Mutations in a nanobody designed against a HicB-like antitoxin

The target is the HicB-like antitoxin of toxin-antitoxin system domain-containing protein from Megalodesulfovibrio gigas.

Target sequence, possibly a single domain of the protein: MELTIEFDREDDGRWIAEVPELPGVLVYGVTREEAEDRATALAFRVLAEQIEGGAIHSRQTKTVCFA

Starting nanobody, numbered sequentially along the chain: QVQLQESGGGLVMTGGSLRLSCAVSGRTDRIATAAWFRQAPGKEREFVSGMEFLFGNTYSADSVKDRFTISRDKTKNTVYLQMNSLKPEDTAVYYCAARRAFIDDDPYVAKGYDYWGQGTQVTVSS

Here is the predicted structure of the unmutated complex.
């Protein structure tokens, strides 16, 4: 599974990190690194919920790569 | 790029019910959280109830948590506020708000919300 982290800035200087392959994974951070870490953590939480809910099989996530 | 339109407000007697609707249009794929706020005359705008869309967690102010329920219809891009057991102190203009970011902090602060509707009046009479 290959995921992407896209970055942007709000007008107030906050960093935005978004994982477009997982709709709704969009977070803020004070720094780019913080936003990246929060997006990565949230992405794993979403994948965990999808596996538990049966939307995907754990075999589909044996390798997760962020580009 | 996101537009919010409230409807369903009106006049209702104490103990009555109303359901507010918030139609979301535009880049609806860029919304992670929606909430309802309200503002009574002469008061500050206050948080009522909110919902994050990833896991479906909901949040409500203590004053309404047993009476109001937030929900969403994904297929219609609409967020609802079901208001039961209404009281005169619930009289206010109700605003729908939305934010791009997943909410993992305090949902109660209006400043964290990017998009706002025009508001719908709810009046609860004795």
């Amino acid at each position: 599974m290959e995921l992407t982290i896209e970055f942007d800035r709000e007008d107030d200087g906050r960093w935005i990190a978004e994982v477009p392959e997982l709709p709704g994974v969009l977070v803020y951070g004070v720094t780019r690194e913080e936003a990246e870490d929060r997006a990565t953590a949230l992405a794993f939480r979403v994948l965990a919920e999808q596996i538990e809910g049966g939307a995907i099989h754990s075999r589909q996530t044996k390798t997760v790569c962020f580009a | 790029q996101v537009q919010l339109q409230e409807s369903g407000g009106g006049l209702v007697m104490t103990g009555g019910s109303l359901r507010l609707s918030c139609a979301v249009s535009g880049r609806t794929d860029r919304i992670a959280t929606a909430a309802w706020f309200r503002q009574a005359p002469g008061k500050e705008r206050e948080f009522v109830s909110g919902m994050e869309f990833l896991f479906g967690n909901t949040y409500s102010a203590d004053s309404v948590k047993d009476r109001f329920t937030i929900s969403r219809d994904k297929t219609k891009n609409t967020v609802y506020l079901q208001m039961n057991s209404l009281k005169p102190e619930d009289t206010a203009v109700y605003y729908c708000a939305a934010r791009r970011a997943f909410i993992d902090d305090d949902p109660y602060v209006a400043k964290g919300y990017d998009y706002w509707g025009q508001g719908t009046q709810v009046t609860v009479s004795s």

All structures and binding outcomes described here are computed predictions rather than measurements.

The p.Leu54Gln/p.Arg100Asn/p.Ala101Leu variant is predicted to bind the target less tightly than the running best, here the starting design. It makes a hydrophobic CDR2 position polar, removes a charge from CDR3 and enlarges the next side chain. Neither design docks reliably, so contacts cannot explain the difference, and the starting design is kept.

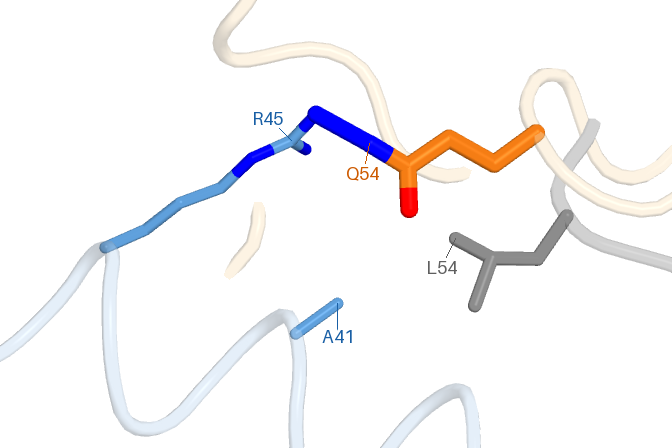
The p.Leu54Gln site near target Ala41 and Arg45, with the old binder laid onto the new pose, the old side chain in gray, the new in orange and target residues in blue. Each close-up shows one of several predicted models, with close polar atoms joined by dashes; some don't hold up in repeat predictions, and the text doesn't count them.

With p.Leu54Ile/p.Phe55Leu, predicted binding deteriorates relative to the running best. Both CDR2 positions stay hydrophobic, but the first changes its branching and the second loses its aromatic ring. Shape may therefore matter here, although the binder's placement remains too uncertain to say how. Neither mutation is retained.

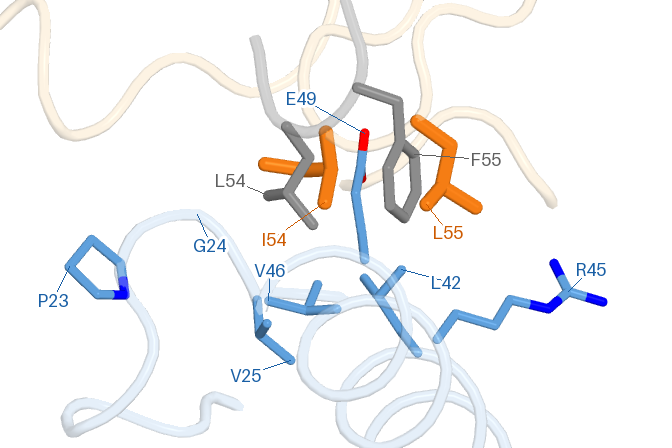
The p.Leu54Ile/p.Phe55Leu sites with target residues including Gly24, Leu42, Arg45, Val46 and Glu49.

It seems that p.Ala32Asn/p.Gly112Leu, when placed in the running best, is favorable to predicted binding. A well-defined complex now emerges, in which Asn32 of CDR1 rests against Gly24 in a target loop, while Leu112 of CDR3 makes no consistent contact. Glycine leaves the target backbone accessible, which may suit the longer asparagine, and losing the binder's own glycine may stiffen CDR3. The two effects cannot be separated, and both mutations are carried forward.

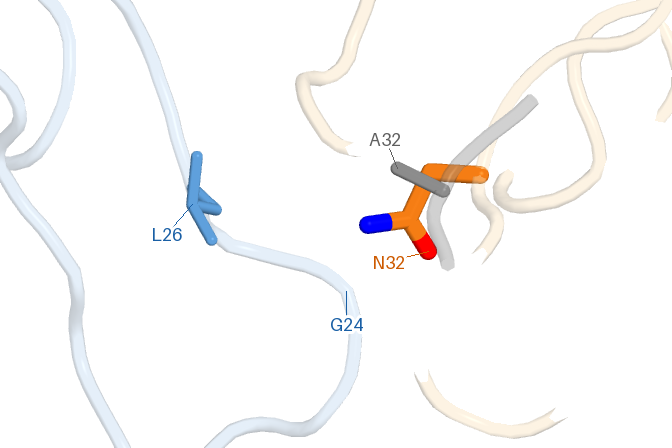
The p.Ala32Asn site with target Gly24 and Leu26.

Predicted affinity after p.Leu54Val/p.Asp104Glu is essentially unchanged. Binder Leu54 spans target Gly24 and the helix residues Leu42 and Val46, whereas the shorter valine reaches only Gly24. In CDR3, Asp104 forms a salt bridge with target Arg38, but glutamate merely grazes that residue and Val27. The contacts do not explain why these losses cost so little. The running best stays as it is.

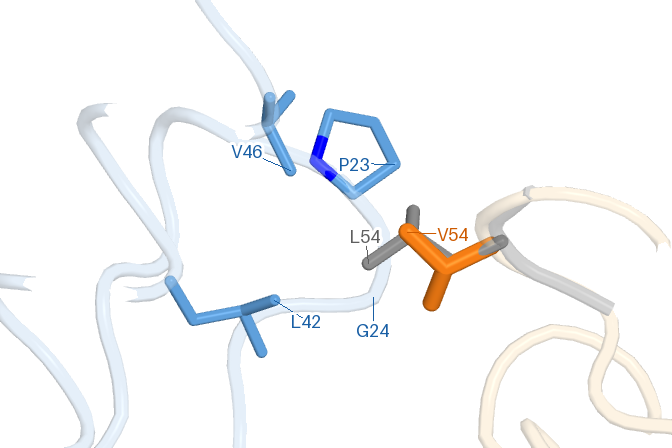
The p.Leu54Val site with target Pro23, Gly24, Leu42 and Val46.

The p.Arg99Ser/p.Ile103Leu/p.Val109Asp variant is predicted to bind more tightly than the running best, and replaces it. In CDR3, Arg99 lies against target Tyr28 but also near target Arg14, so serine gives up most of the tyrosine contact while plausibly relieving charge repulsion. Binder Leu103 reaches Tyr28 where isoleucine had no lasting contact, and position 109 stays out of the interface. Elsewhere, binder Asp104 switches its salt bridge from target Arg38 to Arg45, and binder Phe55 loses target Val46. No single mutation can be given the credit.

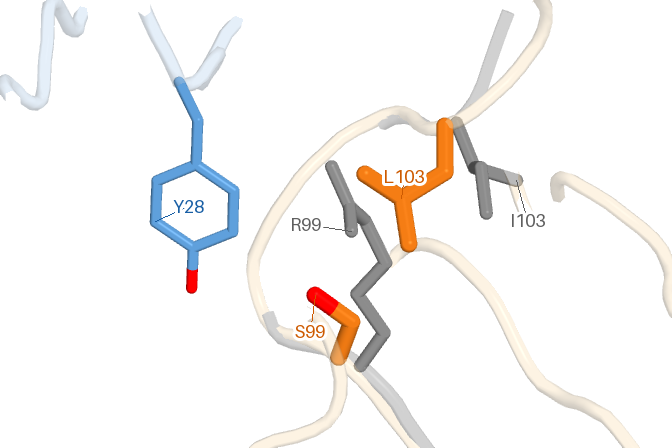
The p.Arg99Ser/p.Ile103Leu sites with target Tyr28.

With p.Leu54Val/p.Asp104Glu in this new background, predicted binding improves over the running best. Binder Val54 again retains only target Gly24, but Glu104 now preserves a salt bridge, the one to target Arg45, while binder Asp105 loses its pairing with target Arg38. The longer acid may suit Arg45 better than its earlier partner, which could explain why a previously neutral pair now helps. Both mutations are adopted.

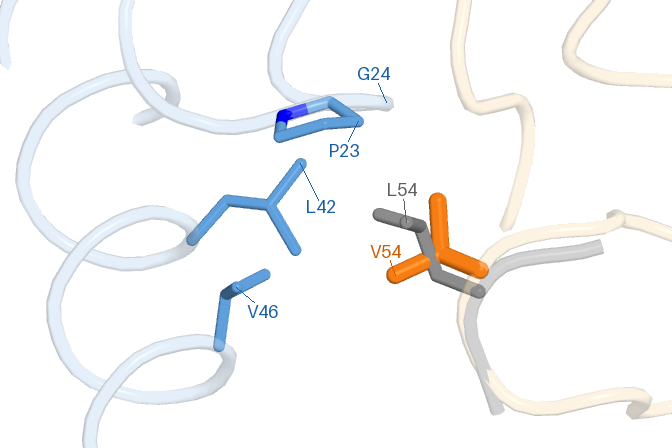
The p.Leu54Val mutation beside target Pro23, Gly24, Leu42 and Val46.

It seems that p.Phe55Ser/p.Leu112Tyr is strongly unfavorable to predicted binding. In the running best, binder Phe55 lies along the target helix against Leu42, Arg45 and Glu49, and binder Leu112 has come to rest on target Tyr28. The variant has no dependable docking arrangement and is discarded. A small polar serine probably cannot cover the helix as the ring does, though the bulkier tyrosine may also contribute.

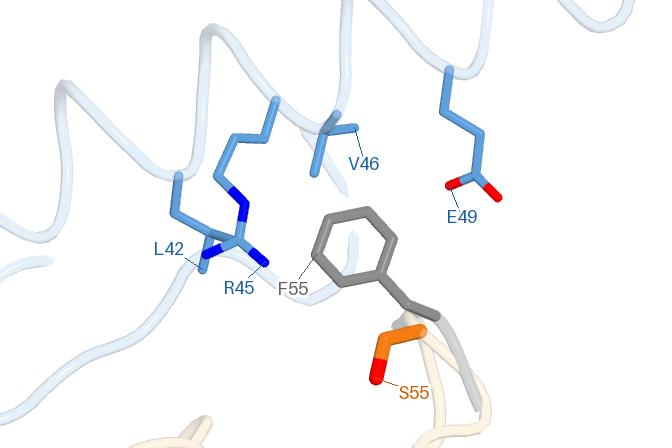
The p.Phe55Ser site with target Leu42, Arg45, Val46 and Glu49, the variant laid onto the earlier design's pose.

Computed affinity after p.Pro107Ile is improved, and the mutation joins the running best. Neither residue at this CDR3 position holds a contact with the target. However, binder Ala101 gains packing against target Val27, and binder Asp106 and Asp114 gain salt bridges to target Arg38 and Arg14, respectively. Releasing proline's backbone constraint probably lets the loop settle more closely on the target.

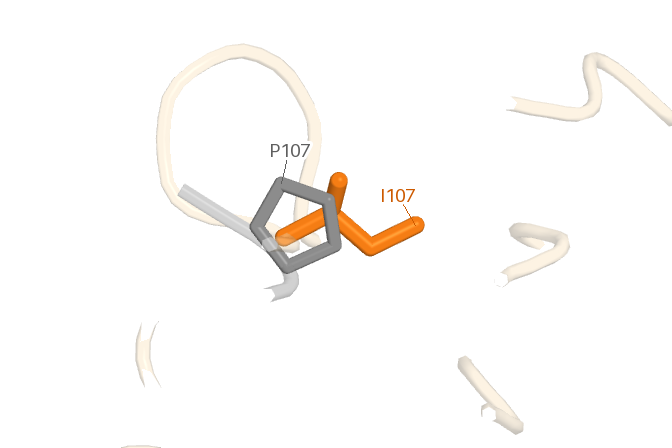
The p.Pro107Ile site, with no target residue near enough to be drawn.

The p.Phe55Ala/p.Lys111Arg/p.Leu112Thr variant is predicted to bind far less tightly than the running best. Beforehand, binder Phe55 covers target Leu42, Arg45, Val46 and Glu49, binder Lys111 brushes target Arg14, and binder Leu112 leans on target Tyr28. Afterwards the binder cannot be placed with confidence. Removing hydrophobic surface opposite both helix and strand is a likelier cause than the conservative exchange of basic residues. None of the mutations is kept.

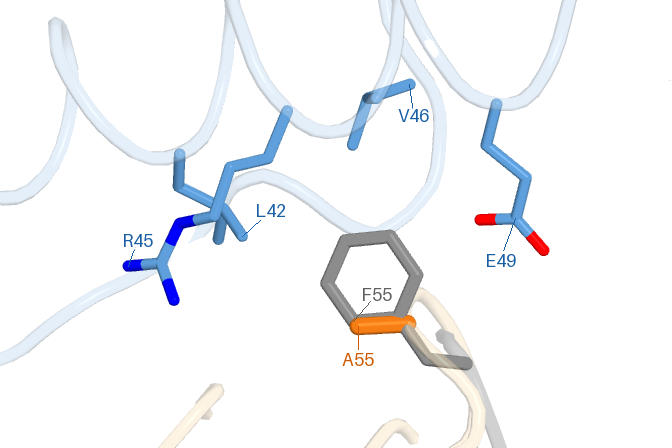
The p.Phe55Ala site with target Leu42, Arg45, Val46 and Glu49.

With p.Arg30Ser/p.Val54Leu, predicted binding holds roughly steady, and the running best stands. Position 30 in CDR1 has no persistent contact as either residue. Leucine at binder position 54 recovers target Leu42 and Val46 alongside Gly24. This extra packing seems to add little, perhaps because binder Phe55 already covers the same helix residues.

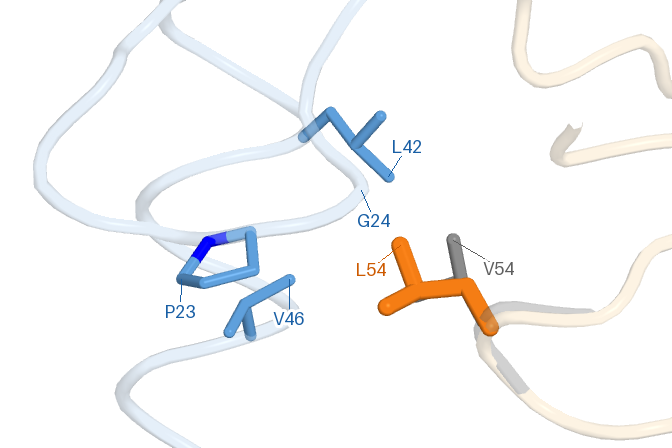
The p.Val54Leu site with target Pro23, Gly24, Leu42 and Val46.

It appears that p.Val54Leu/p.Ala101Tyr is unfavorable to modelled binding, so it is set aside. Binder Leu54 makes the same contacts as in the preceding variant, which directs suspicion to position 101. There, alanine fits against the target strand at Leu26, Val27 and Tyr28, and tyrosine additionally reaches target Ile16 and hydrogen-bonds to Glu10. Binder Asp106 gains packing and a hydrogen bond with target Tyr28, but binder Asp114 loses its own bond to that residue and its salt bridge to target Arg14. The large ring may win its contacts by displacing more valuable ones.

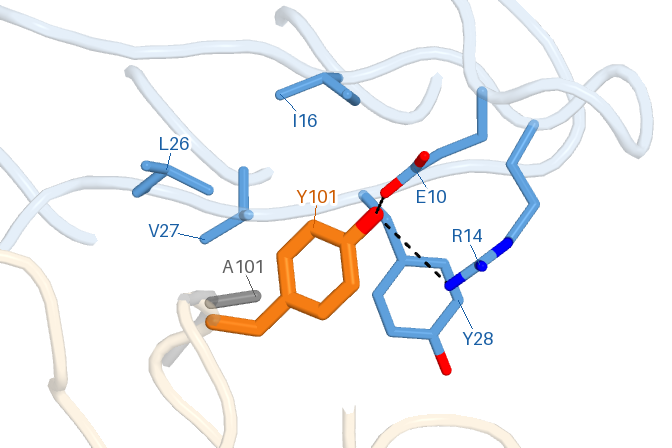
The p.Ala101Tyr site with target Glu10, Arg14, Ile16, Leu26, Val27 and Tyr28.

Predicted affinity after p.Ser99Leu/p.Asp114Phe is greatly reduced, and the pair is dropped. Binder Leu99 presses on target Tyr28, which serine only skims, while binder Leu112 leaves that ring and gains a backbone hydrogen bond to target Arg14. Binder Phe114 lies against target Asp11, giving up the aspartate's salt bridge to Arg14 and hydrogen bond to Tyr28. Those polar interactions probably outweigh any repulsion between the aspartate and nearby target Glu10, although crowding by Leu99 could share the blame.

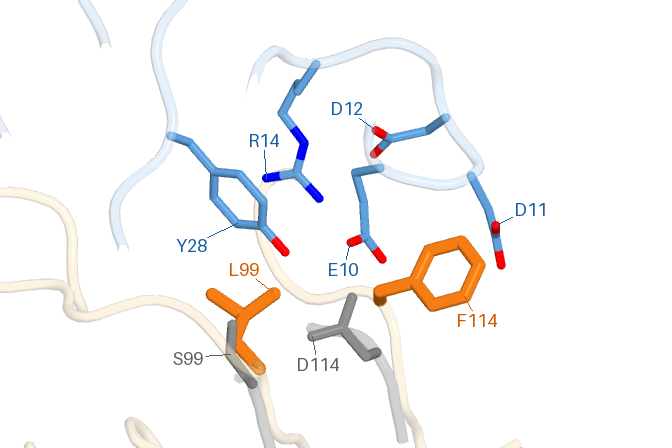
The p.Ser99Leu/p.Asp114Phe sites with target Glu10, Asp11, Asp12, Arg14 and Tyr28.

The p.Phe55Trp/p.Arg100Asn/p.Asp114Leu variant is expected to bind far less tightly than the running best, which is retained. Tryptophan touches the same target helix residues as phenylalanine. Binder Asn100 stays against target Leu26 but lacks the arginine's salt bridge to Glu10, and binder Leu114 trades the aspartate's polar bonds for glancing contact with target Glu10 and Tyr28. Lost charge pairing is the simplest interpretation, leaving the effect of tryptophan unresolved.

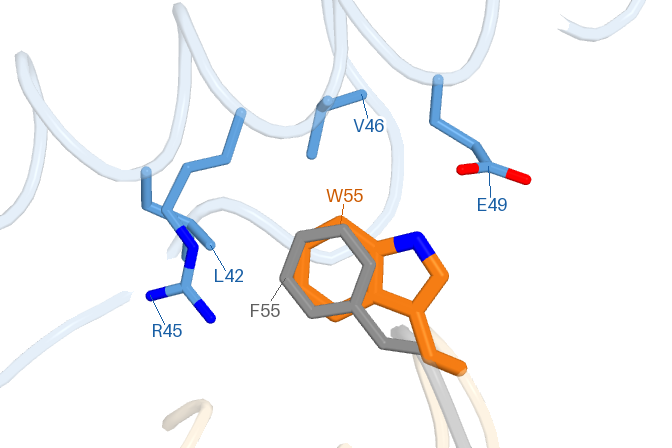
The p.Phe55Trp site with target Leu42, Arg45, Val46 and Glu49.

With p.Val54Ala/p.Ala101Leu, predicted binding deteriorates sharply, and neither mutation is kept. Binder Ala54 no longer holds target Gly24. Binder Leu101 adds target Ile16 to the alanine's strand contacts, yet the salt bridges from binder Asp106 to target Arg38 and from binder Asp114 to target Arg14 disappear, as does the proximity of Asp114 to target Glu10. As with tyrosine, bulk at position 101 may dislodge the rest of CDR3, though shortening position 54 could also matter.

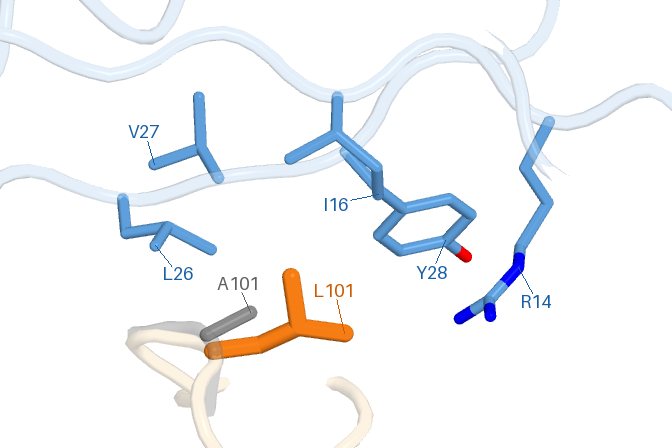
The p.Ala101Leu site with target Arg14, Ile16, Leu26, Val27 and Tyr28.

It seems that p.Phe55Tyr/p.Asp114Thr, placed in the running best, is highly unfavorable to predicted binding. Of the target helix residues covered by phenylalanine, tyrosine retains only Glu49, perhaps because its hydroxyl is hard to bury there. Binder Thr114 only brushes target Glu10 and Tyr28 and has no charge to offer Arg14, while binder Arg100 loses its salt bridge to Glu10. Either mutation could account for the decline, and both are discarded.

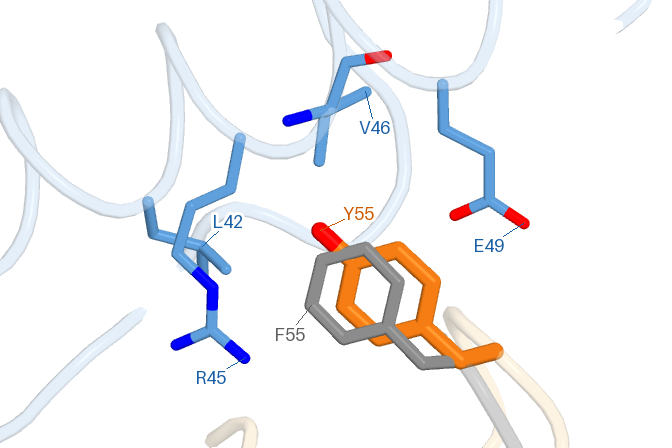
The p.Phe55Tyr site with target Leu42, Arg45, Val46 and Glu49.

Modelled affinity after p.Asn32Phe/p.Phe55Leu/p.Arg100Gly is greatly reduced, leaving the running best in place. Binder Phe32 touches target Pro23 as well as Gly24, and binder Leu55 keeps the same helix partners. Binder Gly100, however, cannot pair with target Glu10 and scarcely meets Leu26. Packing against target Val27 passes from binder Ala101 to Phe102, and binder Asp114 parts from target Glu10 and Arg14. This suggests that CDR3 shifts without its arginine, although the other mutations are not thereby cleared.

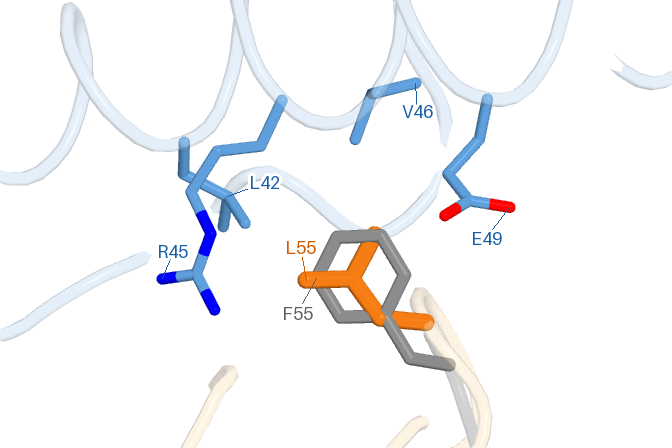
The p.Phe55Leu site with target Leu42, Arg45, Val46 and Glu49.

The p.Arg100Asn/p.Phe102Leu/p.Leu103Phe variant is predicted to bind far less tightly than the running best and is not adopted. Binder Asn100 loses the salt bridge to target Glu10 and most contact with Leu26. Binder Leu102 keeps the backbone-to-backbone hydrogen bond with target Leu26 but, unlike phenylalanine, misses Leu42. Binder Phe103 engages target Tyr28, which leucine by now only grazes, while binder Ala101 loses target Val27. The added aromatic packing apparently cannot offset these losses.

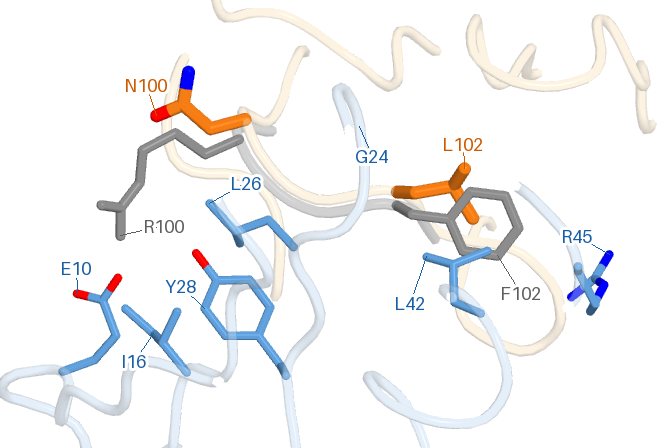
The p.Arg100Asn/p.Phe102Leu sites with target residues including Glu10, Leu26, Tyr28 and Leu42.

The best design overall carries p.Ala32Asn/p.Leu54Val/p.Arg99Ser/p.Ile103Leu/p.Asp104Glu/p.Pro107Ile/p.Val109Asp/p.Gly112Leu. Its interface is confidently modelled, and it is predicted to bind far better than the starting nanobody.

Its sequence is: QVQLQESGGGLVMTGGSLRLSCAVSGRTDRINTAAWFRQAPGKEREFVSGMEFVFGNTYSADSVKDRFTISRDKTKNTVYLQMNSLKPEDTAVYYCAASRAFLEDDIYDAKLYDYWGQGTQVTVSS

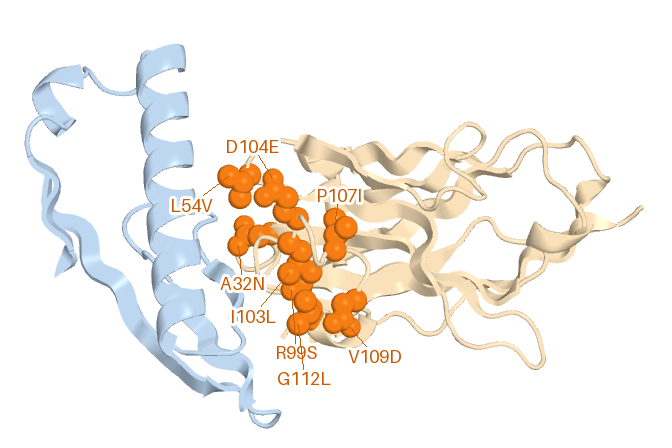
The whole final complex, with the target in pale blue, the binder in pale orange and side chains that differ from the start as orange spheres.

Against this target, the predictions favor a binder that covers the helix and the Leu26 to Tyr28 strand with closely fitting hydrophobic groups. Binder Phe55 lies over target Leu42, Arg45, Val46 and Glu49, and binder Phe102 touches target Leu42 while pairing its backbone with Leu26. On the strand, a small Ala101 and a hydrophobic Leu112 from the binder both meet target Tyr28. Target Gly24 is met by binder Asn32 and a medium aliphatic residue at position 54, where valine and leucine both appear acceptable.

Around this core, the predictions favor complementary charges: binder Arg100 opposite target Glu10, and binder Glu104, Asp106 and Asp114 opposite target Arg45, Arg38 and Arg14, respectively. They also favor isoleucine over proline at binder position 107, although it makes no steady contact. They argue against a small or polar residue at binder position 55, a large or positive one at 99, added bulk at 101, and loss of charge at 100 or 114. Apart from position 107, these preferences are inferred from mutations made in combination.